The target was a Knr4/Smi1-like domain-containing protein from Bacteroidota.

Target sequence: MKDFENILIENGWKKHIENSENSSLIFEDIEKMIGFKLPDDYSEYVQNFYGGENFIGNEYIILWDLNDLVEYNQDYEIIQNLKNIIGIGGNGGGEFIGIEYLKDSEYRIVLCPLIGMNEKDFMEIGSSFSDFLMRLQLGKNWFK

Starting binder sequence: MERRYKEKLTEKEIEKLADIFERNIRRFERFNGVKLSEEEVIERIMQHLYTSILYYLDPEEFEELLRRVLEKRR

Folding the sequences together gives this model.
């Protein structure tokens, strides 16, 4: 399995030069807001990379910076409208990419409309953050 | 087969979509240190609508979306 860091670097994402200890406070605020712990692979990504945007495979992907997660989730009203999910980015159009907590520390990655948000419209695009990136790198499309 | 969120978007939904596009454009500009021209904004919106799985806008909805995005940038 390819390391998800290589997928991100190959598509133009930049790593931090030094990590900040402020990350634990930001994580504490996020986890209080959403009511669940973030998965380990996403947590490693978001602490070590700046946010970015680019095509990965055939899809345009925006991933938000750690420091912006609370603001984007509040501004788009993701937490207000949905449970057991946090938005982490989008596709540049009208959909967001989210991490959904399922149970027992299991997660999936979903695509969901920003207008008329409803969990019935979640479309699974990965079984983990790593799997999501690997599917994109292999050329998976949302519709296929 | 068509990528379609709804039959027609309401005025409020077009306004919300315009907010989303304007914010995404501002994010792109900030990230890349650039200021997009009006033409570049229109092209970017068109490109992202073609990659969206949920939206198929008729010409009237598209014109209204563009108008609202451009007004928000003034």

All structures and binding outcomes described here were computed rather than measured.

The first mutant combined R3I, L17F and S52P, and was predicted to perform far worse than the starting design. No reliable complex emerged. The binder's Ser52 had hydrogen-bonded to target Glu95, which proline cannot do, although any of the three edits could have been responsible.

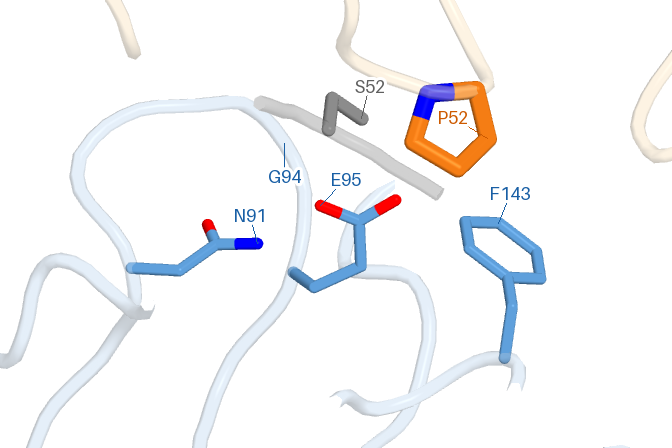
S52P near target Glu95 and Phe143, with the old side chain gray, the new one orange and target residues blue. Throughout, dashed lines are the polar contacts of just the one model drawn; some don't hold up in repeat predictions, and the text doesn't count them.

With R3I, L17N and H48Y, the binder was expected to fall far short of the starting design, and its placement was uncertain. Binder His48 had rested against target Tyr60 and Gly92, where the larger tyrosine may not have fitted.

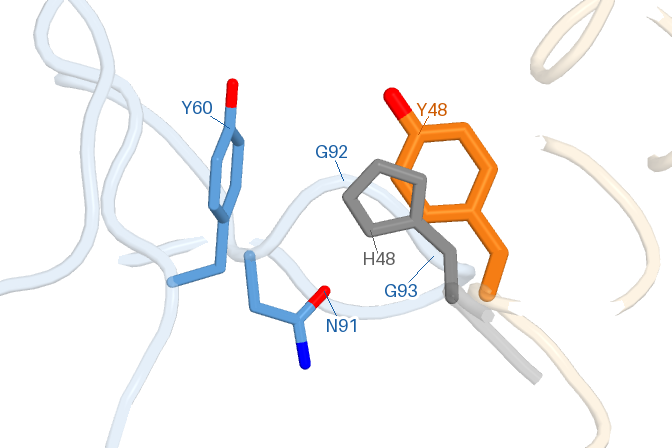
H48Y beside target Tyr60 and Gly92.

Predicted affinity after E2R and N24D was greatly improved, and this mutant became the best design so far. Binder Arg2 made no lasting contact, and Asp24 lost the hydrogen bond from Asn24 to the backbone of target Gly92, so the edited sites did not explain the gain. Elsewhere, binder His48 took up a bond to that backbone and Arg23 formed a salt bridge with target Glu71, which may have helped.

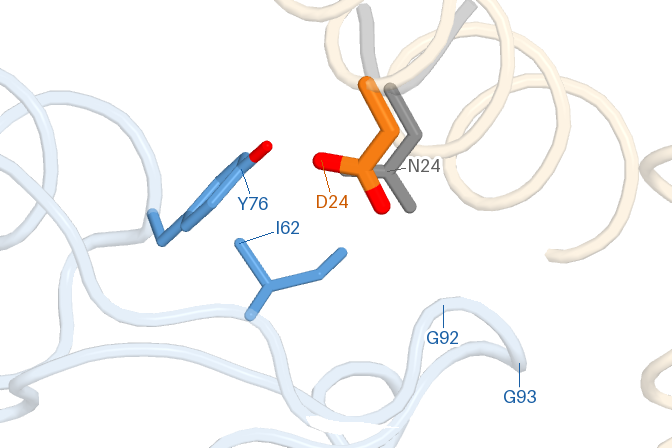
N24D among target Ile62, Tyr76 and Gly92.

The R2N and D24A mutant performed far worse in the predictions than the best design so far, yielding no credible complex. Binder Arg2 had made no steady contact and Asp24 had only grazed the target, so lost contacts offered little explanation.

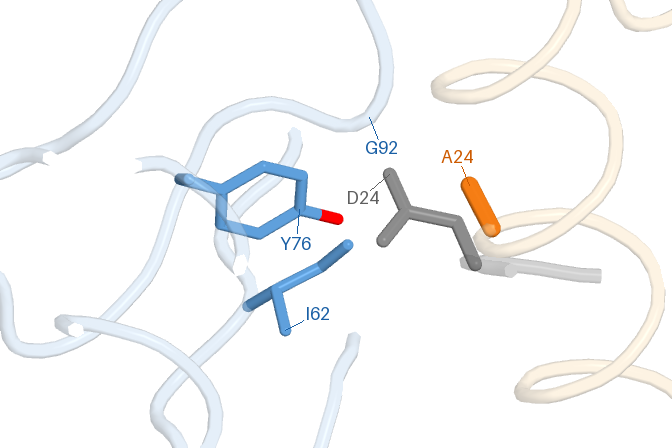
D24A near target Ile62, Tyr76 and Gly92.

With I20M and F21L, the binder was expected to underperform by a wide margin. Its Met20 reached target Gly94 and Phe96 but gave up Ile115, while Leu21 kept target Gly93 and lost Gly92. Branched isoleucine and flat phenylalanine probably matched this surface better, and new contacts elsewhere did not compensate.

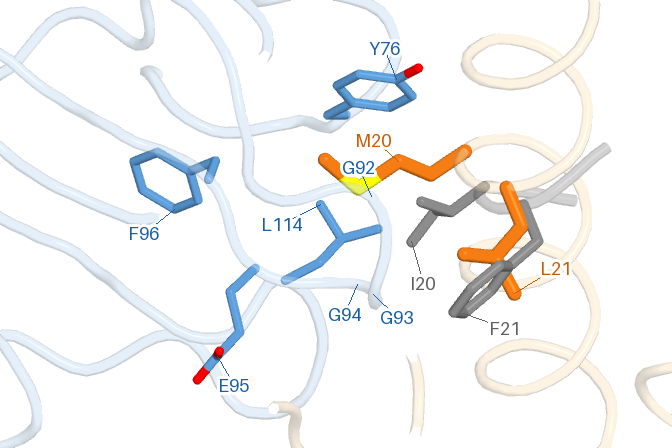
I20M and F21L against target Tyr76, Gly93, Phe96 and Leu114.

Computed affinity after R27Q and I53V was essentially unchanged, and neither edit was retained. Binder Gln27 hydrogen-bonded to target Tyr72, and Val53 settled against target Leu111, Met123 and Trp142, with a backbone bond to Glu95. The loss of the bond from binder His48 to target Gly92 may have offset these gains.

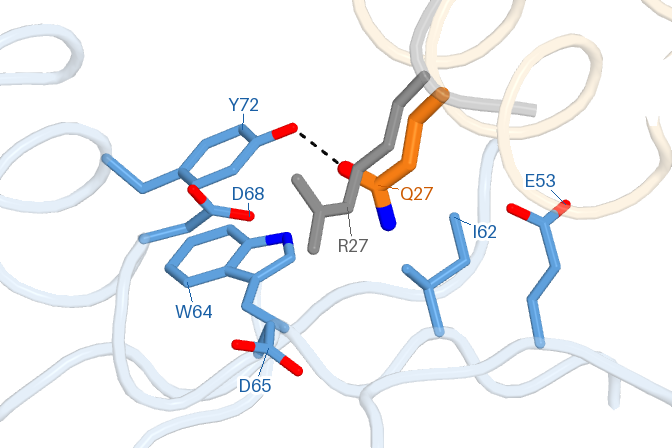
R27Q near target Trp64 and Tyr72.

The mutant carrying E13Q, F21K and I53L was predicted to perform far worse, and could not be placed with confidence. Binder Phe21 had lain over target Gly92 and Gly93. Glycines expose flat backbone that suits an aromatic ring, so a charged lysine was a plausible cause.

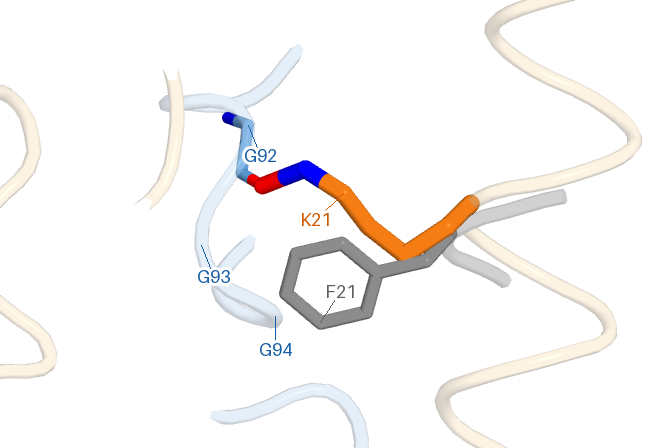
F21K beside target Gly92, Gly93 and Gly94.

With D24Y and F28N, the binder was expected to trail far behind the best design so far, and no dependable binding arrangement was found. Tyrosine may have crowded the space near target Ile62 and Gly92, while asparagine removed the binder ring that had leaned on target Glu53.

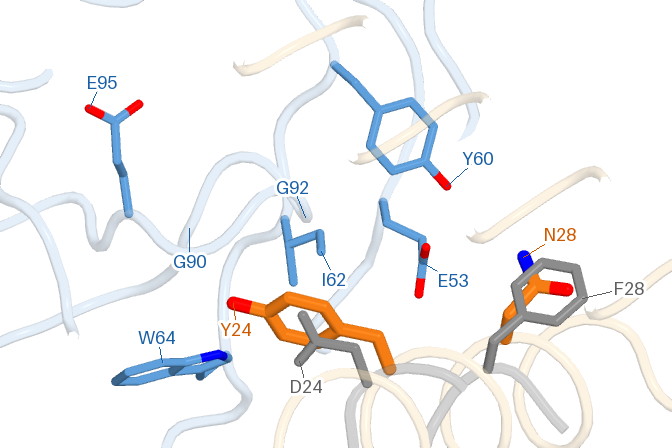
D24Y and F28N near target Glu53, Ile62 and Gly92.

Predicted affinity after E13S and F31L was reduced. The short binder Ser13 scarcely reached target Ile115, against which the hydrocarbon stem of Glu13 had rested. Binder Leu31 also lost the faint contact of Phe31 with target Gly51 and Gly52.

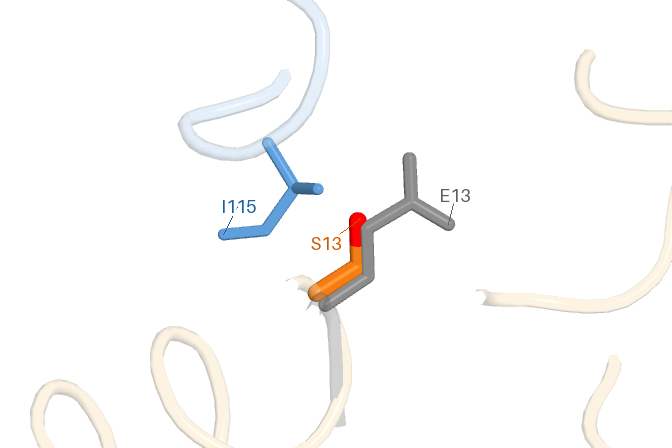
E13S beside target Ile115.

The L17H and Q47W mutant performed far worse in the predictions, with no well-defined complex. Histidine put a polar ring where binder Leu17 had met the hydrophobic target Ile115. Tryptophan added bulk where binder Gln47 had only brushed target Phe55, and either edit could have been harmful.

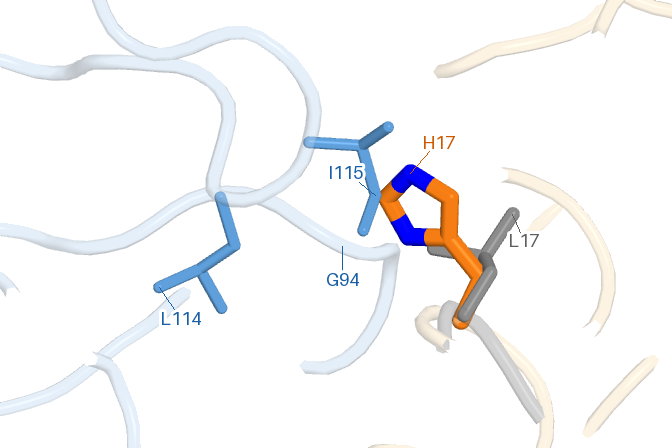
L17H near target Leu114 and Ile115.

With T51N and L54Y, the binder was expected to outbind the best design so far, and both edits were carried forward. Binder Leu54 had made no steady contact in the preceding model, whereas Tyr54 lay against target Glu95, Leu111, Cys112, Pro113 and Asp121. It also hydrogen-bonded through its backbone to Glu95, and to the backbones of Leu111 and Asp121. A ring with a polar tip appeared to suit this partly hydrophobic site. Binder Asn51 made no lasting contact, so tyrosine was the likelier contributor.

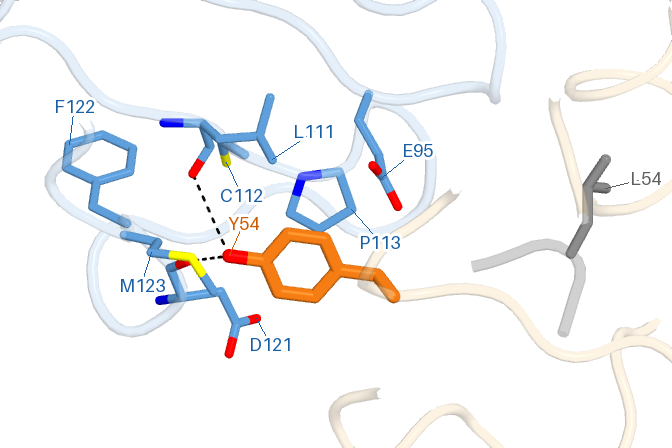
L54Y among target Glu95, Leu111, Pro113 and Asp121.

Computed affinity after R44Y and Y55F was greatly reduced. Binder Tyr44 could not replace the salt bridge from Arg44 to target Glu53. Binder Phe55 still covered target Gly94, Glu95 and Ile115 but, lacking a hydroxyl, lost the hydrogen bonds to the backbones of Gly94, Leu114 and Ile115. Binder Arg23 also lost its bridge to target Glu71. Nonpolar contact alone was apparently insufficient here.

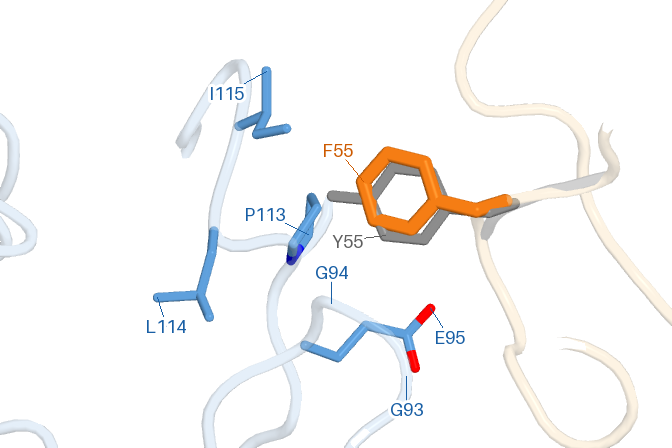
Y55F beside target Gly94, Leu114 and Ile115.

The E13V and R23M mutant was predicted to perform worse than the best design so far. Binder Met23 retained contact with target Tyr76 but, being uncharged, forfeited the salt bridges to Glu71 and Asp75. Binder Val13 hardly reached target Ile115, and Arg27 lost its bridge to target Glu53. The lost charge pairing probably contributed.

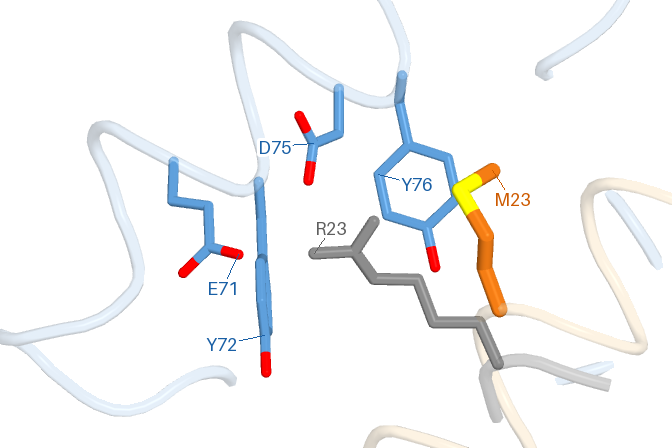
R23M near target Glu71, Tyr72, Asp75 and Tyr76.

With L17W, I20F and F21P, the binder was expected to underperform severely, and its position on the target was unresolved. The larger rings may have overfilled the surface around target Ile115, while proline removed the contact with target Gly93 and probably distorted the binder's first helix.

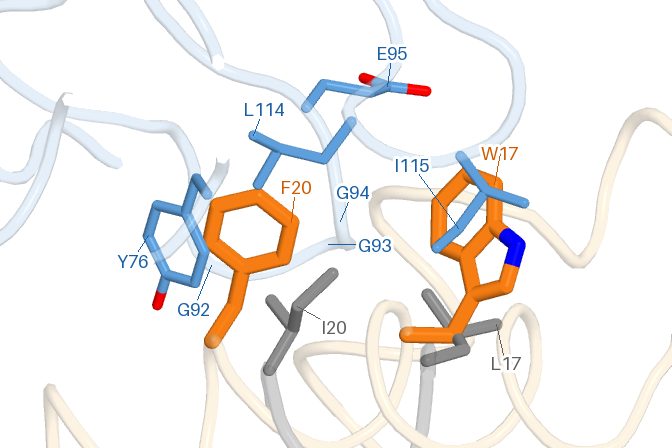
I20F and L17W near target Tyr76, Leu114 and Ile115.

Predicted affinity after L17A and F28L was greatly reduced, and no reliable complex formed. Both edits shrank binder side chains that had touched the target, Leu17 at Ile115 and Phe28 at Glu53. Every replacement at either position had accompanied a large predicted loss, though always alongside other edits.

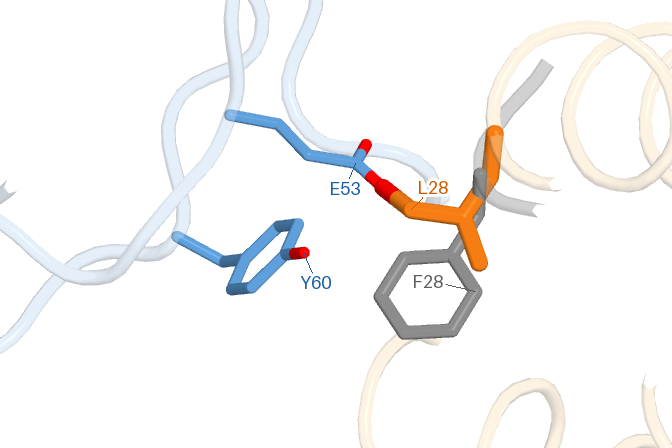
F28L near target Glu53 and Tyr60.

The mutant carrying Y5K, F31L and I53V performed better in the predictions and became the best design so far. Binder Val53 preserved the contacts of Ile53 with target Glu95, Leu111, Met123, Trp142 and Phe143. Lys5 and Leu31 of the binder made no steady contact, so the interface did not explain the improvement. F31L and I53V had appeared earlier, in a poorer and an unchanged mutant respectively, which showed the difficulty of judging an edit from one combination.

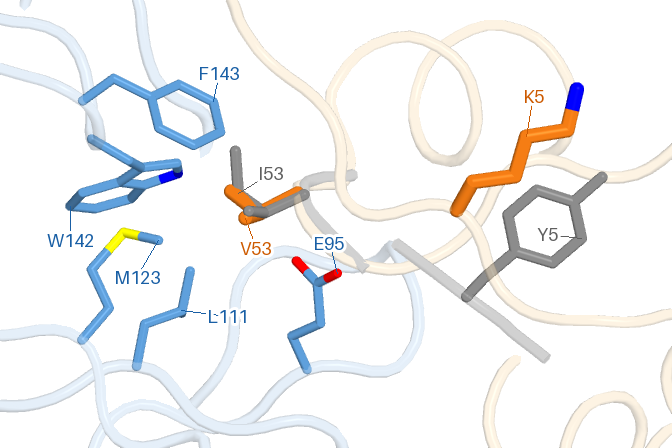
I53V and Y5K, with target Leu111, Met123, Trp142 and Phe143.

With M1Q and R4L, the binder was expected to fall far below the best design so far, and it could not be confidently positioned. Leucine removed the salt bridge from binder Arg4 to target Asp121. This seemed a likelier cause than the loss of binder Met1, which had only skimmed target Phe143.

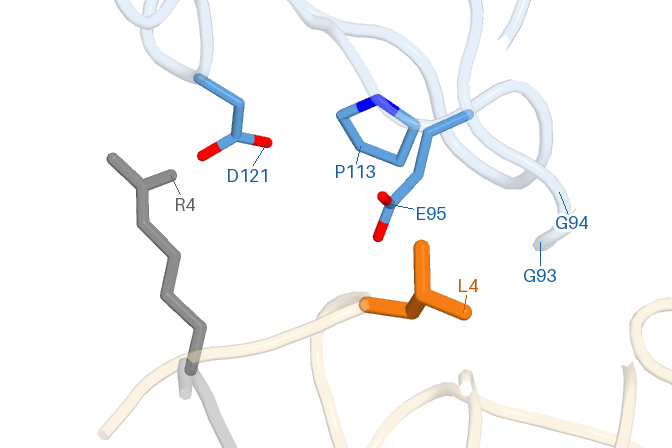
R4L near target Pro113 and Asp121.

The best design overall carried E2R, Y5K, N24D, F31L, T51N, I53V and L54Y. It was predicted to bind far better than the starting design, with a confidently modelled interface.

Final binder sequence: MRRRKKEKLTEKEIEKLADIFERDIRRFERLNGVKLSEEEVIERIMQHLYNSVYYYLDPEEFEELLRRVLEKRR

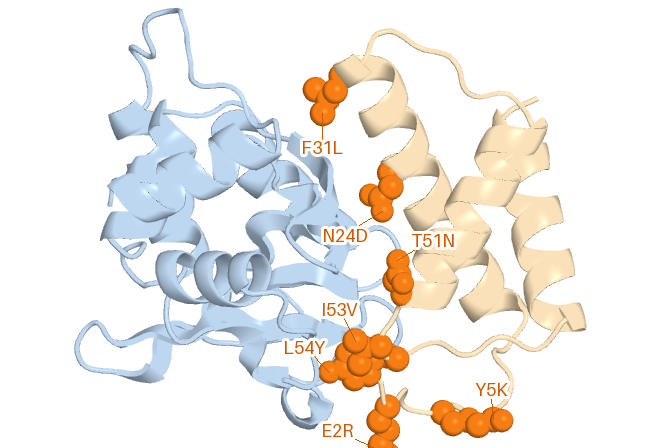
The final complex, with the target pale blue, the binder pale orange and side chains that differ from the start shown as orange spheres.

Although no edit was tested alone, the predictions favored a consistent arrangement. In the binder's first helix, Leu17 and Ile20 supplied medium-sized hydrophobic side chains to target Ile115, flanked by the long side chains of Glu13 and Lys16. Binder Phe21 and His48 laid rings against the target's glycine-rich loop, and Phe28 rested on target Glu53. The loop after the binder's second helix needed a branched hydrophobic residue at 53 for the patch of target Leu111, Met123, Trp142 and Phe143, followed by tyrosines at 54 and 55 that both covered the surface and hydrogen-bonded to the target backbone.

The target's acidic residues favored binder arginines, with Arg4 at Asp121, Arg23 at Glu71 and Asp75, and Arg27 and Arg44 at Glu53, although position 27 tolerated glutamine in one mutant. Aspartate at binder position 24 was favored for reasons its contacts did not reveal. The predictions disfavored mutants that removed the charges at binder positions 4, 23 or 44, dropped the Tyr55 hydroxyl, shortened residue 13, replaced the rings at 21, 28 or 48, or altered the size, shape or polarity of residues 17 and 20.